# A nanobody against dynein light chain

Target, dynein light chain from Panagrolaimomorpha: MKALTSPTLSSSSTSSTTINDDSIEPRITIKTVETENQKLLYAQQIIRELILSGKREEKDVAAKLKQSFDKTFGGTWHCIVGTSFGANLTHLENSFLYFYVENFAVMIFKCV

Starting nanobody (VHH): EVQLVESGGGLVQAGGSLRLSCVASGISLSSQFLAWYRQPPGNERDWVATISRFLTLYADSVKGRFTVSRDNAKNTLYLQMNSLEPEDTATYYCWDFKRDIWGQGTLVTVSS

Computed backbone of the complex, before any changes:
């Protein structure tokens, strides 16, 4: 899977100065996907919705991602969001996502 | 006041089809992140399908049989259910991600 970078949509006929602001379309860089692609796309969609609603705090993003994953995919998921952290963890097979939204790392996983 | 109201449930024979509706009031459904969930009798609520401005996603158990869509003019979210199986018996709910609100649900019973 190639890393997603924000393609430019600024050439559209809409009012590009307001709608095409880079703060609305975040740059996403994929690091590790050890789960179904559908879960990655779902996580990215949640992040886009949170950014559009103005929710940017790391703890709030992590909480909403965890809650949405629990609600949608079942089980007990965990989520870490931050700009600088180390992590050493063991996760269940087919239950790990790691990507960046701008300079924020997002790690979503399921443990025993 | 924001409300979601599901309808279209009922009794259907295996192999049959139903279309569920979720009518919204107090908000526009256009471009919103919305979902269908279902709760089988005596079980937890399971995700069925998600629609947003960018993507449409389906649970593996319904992929290819169910189609989610939206009619902006009627402010209505739809779930077209084809090739129904007894395992699809559940109360079906629509859900708005942004406001974390649910409808009251509509019962679908699939007889063998």
């Amino acid at each position: 899977m190639k890393a997603l970078t924000s393609p430019t949509l600024s050439s559209s006929s809409t009012s590009s100065t307001t709608i095409n602001d880079d703060s609305i379309e975040p740059r996403i860089t994929i690091k590790t996907v050890e789960t179904e692609n559908q879960k990655l796309l779902y996580a990215q969609q949640i992040i886009r919705e949170l950014i559009l609603s103005g929710k940017r705090e790391e703890k709030d993003v992590a909480a909403k991602l965890k809650q949405s994953f629990d609600k949608t995919f079942g089980g007990t998921w965990h989520c870490i969001v931050g700009t600088s952290f180390g992590a050493n963890l063991t996760h269940l097979e087919n239950s790990f996502l790691y990507f960046y939204v701008e300079n924020f790392a997002v790690m979503i996983f399921k443990c025993v | 006041e924001v409300q979601l109201v599901e309808s279209g449930g009922g009794l259907v024979q295996a192999g049959g089809s139903l279309r569920l509706s979720c009518v919204a009031s107090g908000i526009s459904l256009s471009s919103q992140f919305l979902a269908w969930y279902r709760q089988p009798p005596g079980n937890e609520r399971d995700w069925v399908a998600t629609i947003s401005r960018f993507l449409t996603l389906y649970a593996d158990s319904v992929k290819g049989r169910f189609t989610v869509s939206r009619d902006n003019a009627k402010n209505t979210l739809y779930l077209q259910m084809n090739s129904l199986e007894p395992e699809d018996t559940a109360t079906y709910y629509c859900w708005d991600f942004k406001r974390d609100i649910w409808g009251q649900g509509t019962l679908v019973t699939v007889s063998s």

The site is mostly helical, covering the target's Gln38 to Ser53 and Lys64 to Phe73. The nanobody meets it with all three CDR loops and part of its framework. Each chain is numbered sequentially, and every change is made in the binder. All structures and outcomes here are computed, and none has been measured in a lab.

## Around the target's Gln45 and Tyr42

Would ordering L29I/F54W give me a better binder than the starting design?

Prediction: Yes, a better one. In CDR2, Phe54 lies against the target's Gln45 and Arg48. Trp54 keeps the Arg48 contact and hydrogen-bonds to the target's Glu25, which a phenyl ring cannot do. CDR1 position 29 makes no steady contact either way, so tryptophan is the likelier cause, though it is not tested alone. Both changes enter the running best.

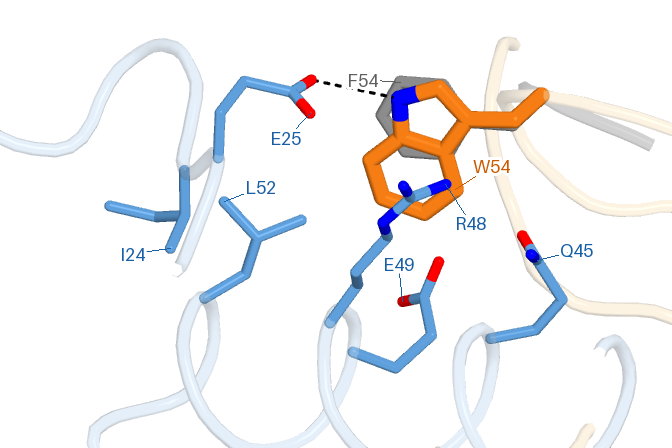
F54W near the target's Glu25, Gln45 and Arg48, with the old side chain gray, the new one orange and target residues blue. These views use one predicted model apiece and draw its polar contacts as dashes; the text goes by what most predictions agree on, which may be fewer bonds.

Is S52G/D100S expected to improve binding, or is it a liability?

Prediction: It is a serious liability, leaving no reliable pose. Ser52 in CDR2 hydrogen-bonds to the target's Gln45, and Asp100 in CDR3 forms a salt bridge with the target's Lys71. The pair removes both the hydroxyl and the charge, and either loss could be responsible.

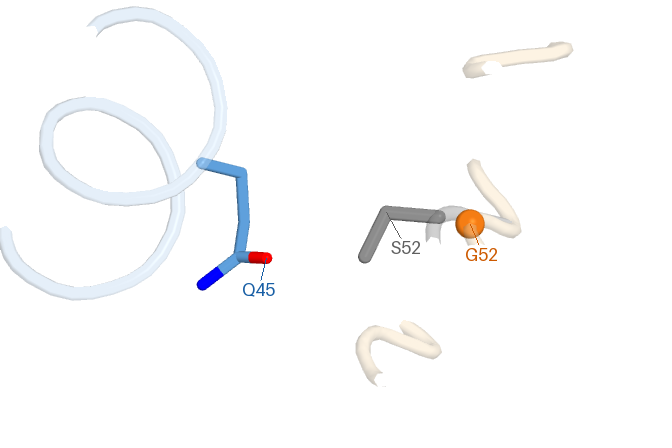
S52G, laid onto the earlier pose, beside the target's Gln45.

Is F33Y deleterious to modelled binding?

Prediction: Yes, severely. Phe33 in CDR1 nestles among the target's Tyr42, Gln45, Ile46 and Glu49. One added hydroxyl leaves the complex without a dependable placement, suggesting that this spot has no room or partner for a polar tip.

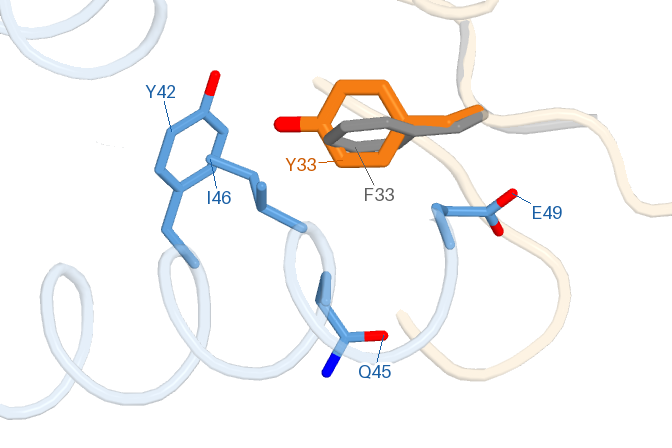
F33Y, laid onto the earlier pose, among the target's Tyr42, Gln45, Ile46 and Glu49.

Is predicted binding enhanced by the T50S/F97L variant?

Prediction: No, it is greatly diminished. Thr50 in CDR2 only grazes the target's Tyr42, while Phe97 in CDR3 rests on the target's Ile46, Glu49 and Lys64. Both replacements shed nonpolar surface, which may explain why no convincing complex emerges.

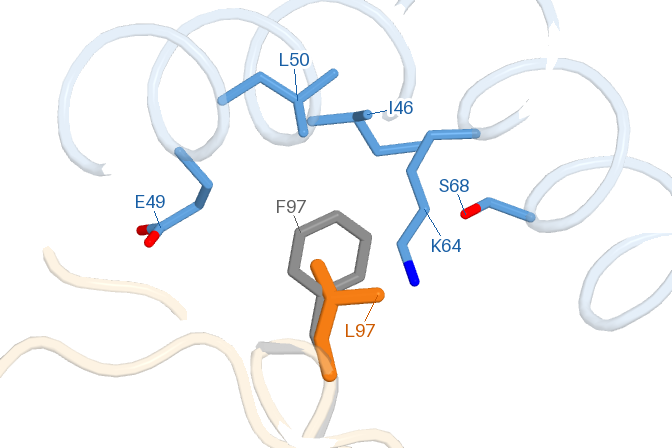
F97L, laid onto the earlier pose, near the target's Ile46, Glu49 and Lys64.

Would ordering L57Y give me a better binder than the running best?

Prediction: No, a far worse one, with an uncertain pose. Leu57 in CDR2 makes hydrophobic contact with the target's Leu41 and Tyr42. A longer, rigid ring with a polar end probably fits that patch poorly.

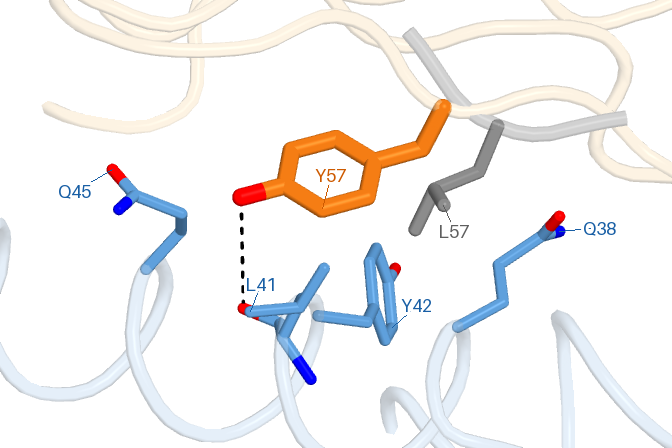
L57Y near the target's Leu41 and Tyr42.

Does S52T/T56I improve modelled binding, or is it a liability?

Prediction: It improves binding. Like serine, Thr52 touches and hydrogen-bonds to the target's Gln45, and neither residue at CDR2 position 56 holds a steady contact. The contacts therefore leave the gain unexplained. Both changes are carried forward.

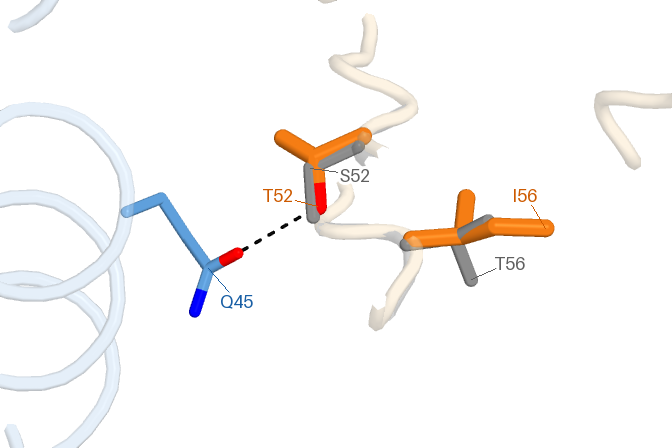
S52T/T56I with the target's Gln45.

Is L55K expected to be deleterious to binding?

Prediction: Yes, strongly. Leu55 in CDR2 leans on the target's Gln45, and with lysine the binder has no clear placement. A charged group may be costly to accommodate in place of this nonpolar contact.

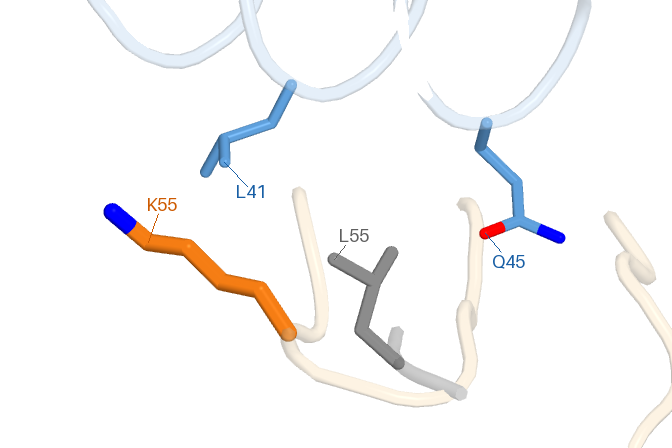
L55K near the target's Leu41 and Gln45.

## CDR2 and CDR3 along the helix

Is computed binding enhanced by T52D/F97Y?

Prediction: No, it falls sharply, and no trustworthy pose remains. Aspartate puts a charge where Thr52 hydrogen-bonds to the target's Gln45. Tyrosine adds a hydroxyl to the ring lying against the target's Ile46, Glu49 and Lys64. Either could disturb the fit.

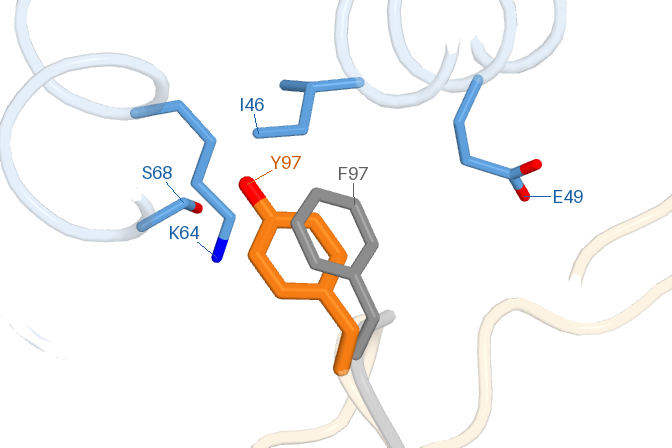
F97Y, laid onto the earlier pose, near the target's Ile46, Glu49 and Lys64.

Would ordering L55M/I56P get me a better binder?

Prediction: No, a worse one. Where Leu55 rests on the target's Gln45, Met55 makes a backbone hydrogen bond to it and reaches the target's Leu41. Pro56, like isoleucine, has no steady contact. Elsewhere, the binder's Phe33 loses touch with that same Gln45, and the binder's Asp60 comes near the target's like-charged Glu36. These shifts may outweigh the new contacts.

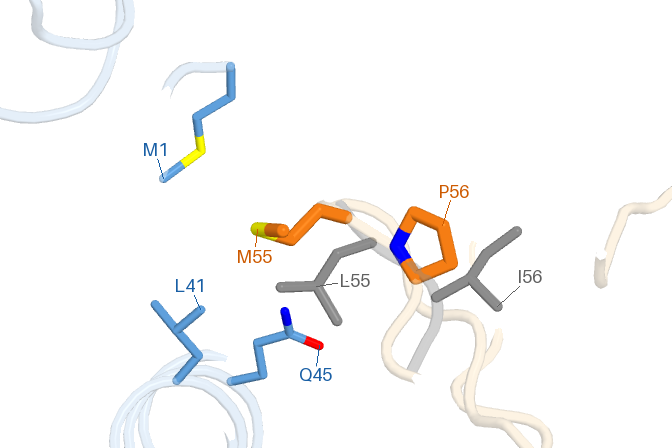
L55M/I56P near the target's Leu41 and Gln45.

Is R53W/F97D predicted to help binding, or is it a liability?

Prediction: It is a major liability, with no credible pose. Arg53 in CDR2 lies against the target's Leu52, and tryptophan is bulkier and stiffer. Asp97 replaces an aromatic contact with a negative charge near the target's Glu49. Repulsion is plausible, but the two effects cannot be separated.

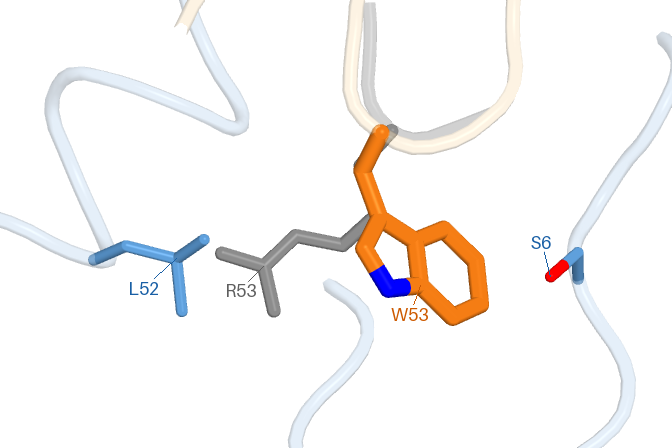
R53W, laid onto the earlier pose, near the target's Ser6 and Leu52.

Is W54F/L57V deleterious to modelled binding?

Prediction: Yes, badly so, and the placement becomes unreliable. In the running best, Trp54 covers the target's Gln45, Arg48 and Leu52, and Leu57 covers the target's Leu41 and Tyr42. Both side chains shrink. The starting design holds a pose with Phe54, which casts suspicion on the short valine without proving it responsible.

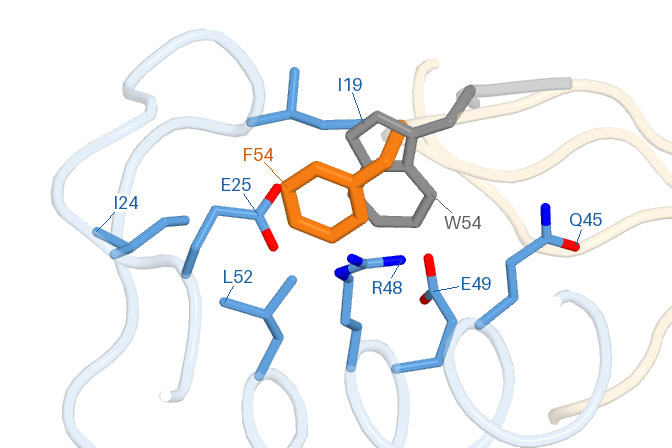
W54F near the target's Gln45, Arg48 and Leu52.

## CDR3 beside the target's Glu49

Is predicted binding enhanced by F97H?

Prediction: No, it is diminished. His97 keeps phenylalanine's contacts with the target's Ile46, Glu49 and Lys64, and adds hydrogen bonds to the target's Glu49 and Ser68 and a backbone one to Lys64. The binder's Leu55 and Leu57 also gain contacts. The new bonds apparently do not repay the cost of burying a more polar ring.

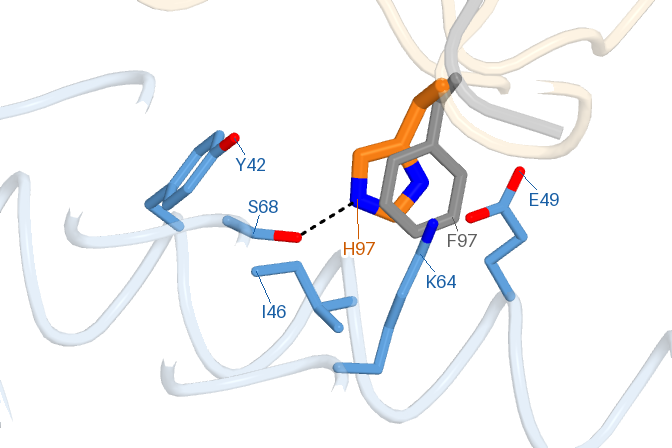
F97H among the target's Ile46, Glu49, Lys64 and Ser68.

Would ordering L34M/F97L give me a better binder than I have now?

Prediction: No, a worse one. Leu97 still touches the target's Ile46 and Glu49 but loses Lys64, while CDR1 position 34 has no steady contact before or after. The missing ring is the likelier cause, although Met34 could act indirectly.

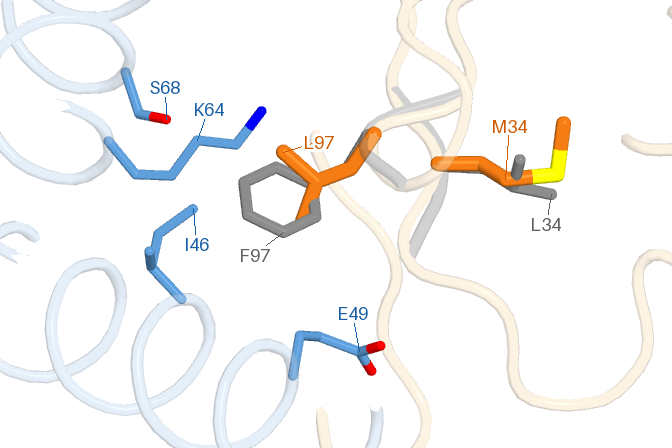
L34M/F97L near the target's Ile46, Glu49 and Lys64, with the old binder laid onto the new pose.

Does K98L improve computed binding, or is it a liability?

Prediction: It improves binding. Lys98 in CDR3 has no lasting contact, whereas Leu98 settles against the target's Glu49 and Ser53, and the binder's Phe97 now also reaches the target's Leu50. A compact nonpolar side chain seems to extend the packed surface. The change joins the running best.

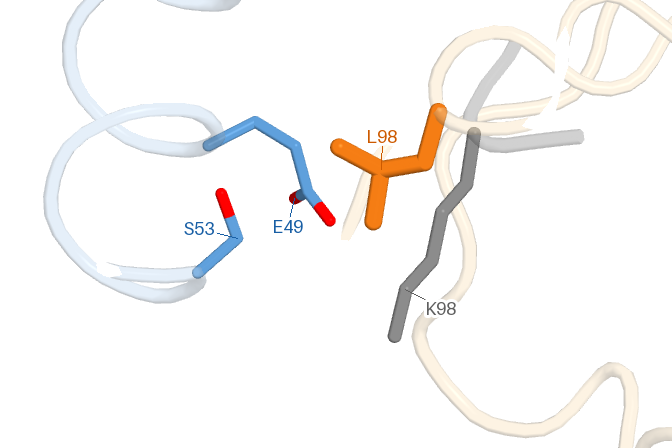
K98L beside the target's Glu49 and Ser53.

Is L98P expected to be deleterious to binding?

Prediction: Yes, highly. Pro98 retains the contact with the target's Glu49 but not with Ser53. The binder's Phe97 also loses the target's Leu50, and its Thr50 loses the target's Tyr42. Proline's short reach and constrained backbone probably unsettle the loop.

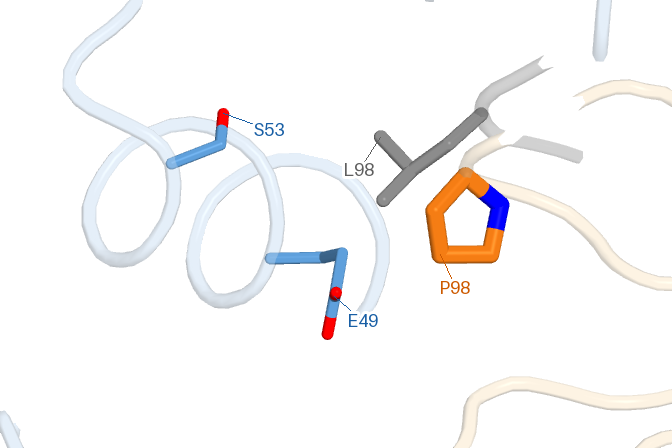
L98P beside the target's Glu49 and Ser53.

Is modelled binding enhanced by R53Y/F97Y?

Prediction: No, it is much diminished, with no dependable pose. Tyrosines replace Arg53, which touches the target's Leu52, and Phe97, which contacts the target's Ile46, Glu49, Leu50 and Lys64. Both variants carrying Tyr97 fare very poorly, implicating its hydroxyl, but each includes another change.

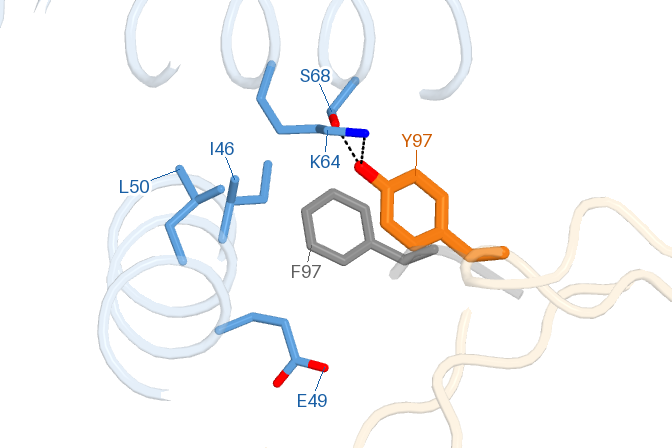
F97Y near the target's Ile46, Glu49, Leu50 and Lys64.

## The whole interface

The overall best carries L29I/S52T/F54W/T56I/K98L. It has a confidently modelled interface and is predicted to bind far better than the start.

Final sequence: EVQLVESGGGLVQAGGSLRLSCVASGISISSQFLAWYRQPPGNERDWVATITRWLILYADSVKGRFTVSRDNAKNTLYLQMNSLEPEDTATYYCWDFLRDIWGQGTLVTVSS

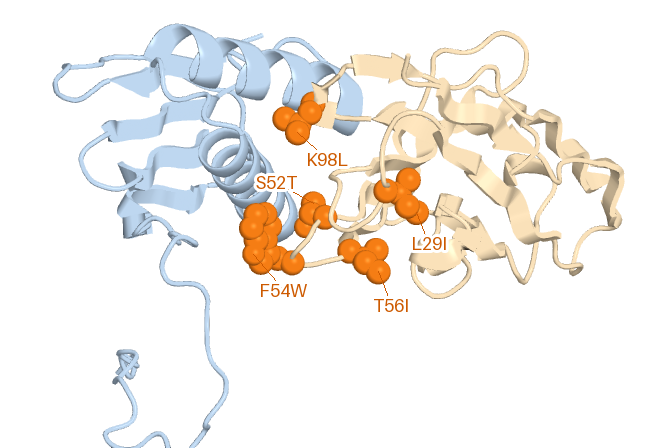
The final complex, with the target pale blue, the binder pale orange and side chains that differ from the start as orange spheres.

The predictions favor a binder that covers the target's Leu41 to Ser53 with closely fitting, largely nonpolar side chains. In the binder, that means phenylalanine at 33 and 97, leucine at 55, 57 and 98, and, on evidence from paired changes, tryptophan at 54 and a small hydroxyl-bearing residue at 52 facing the target's Gln45. Around the target's Lys71, the best design keeps its own Tyr37, Trp95, Trp102 and salt-bridging Asp100, while its Trp47 and Tyr58 reach the target's Gln38. Of these, only Asp100 is varied, and never alone.

The predictions disfavor tyrosine at binder positions 33 and 57, lysine at 55 and proline at 98. No variant that replaces Phe97 matches the running best, even one with extra hydrogen bonds.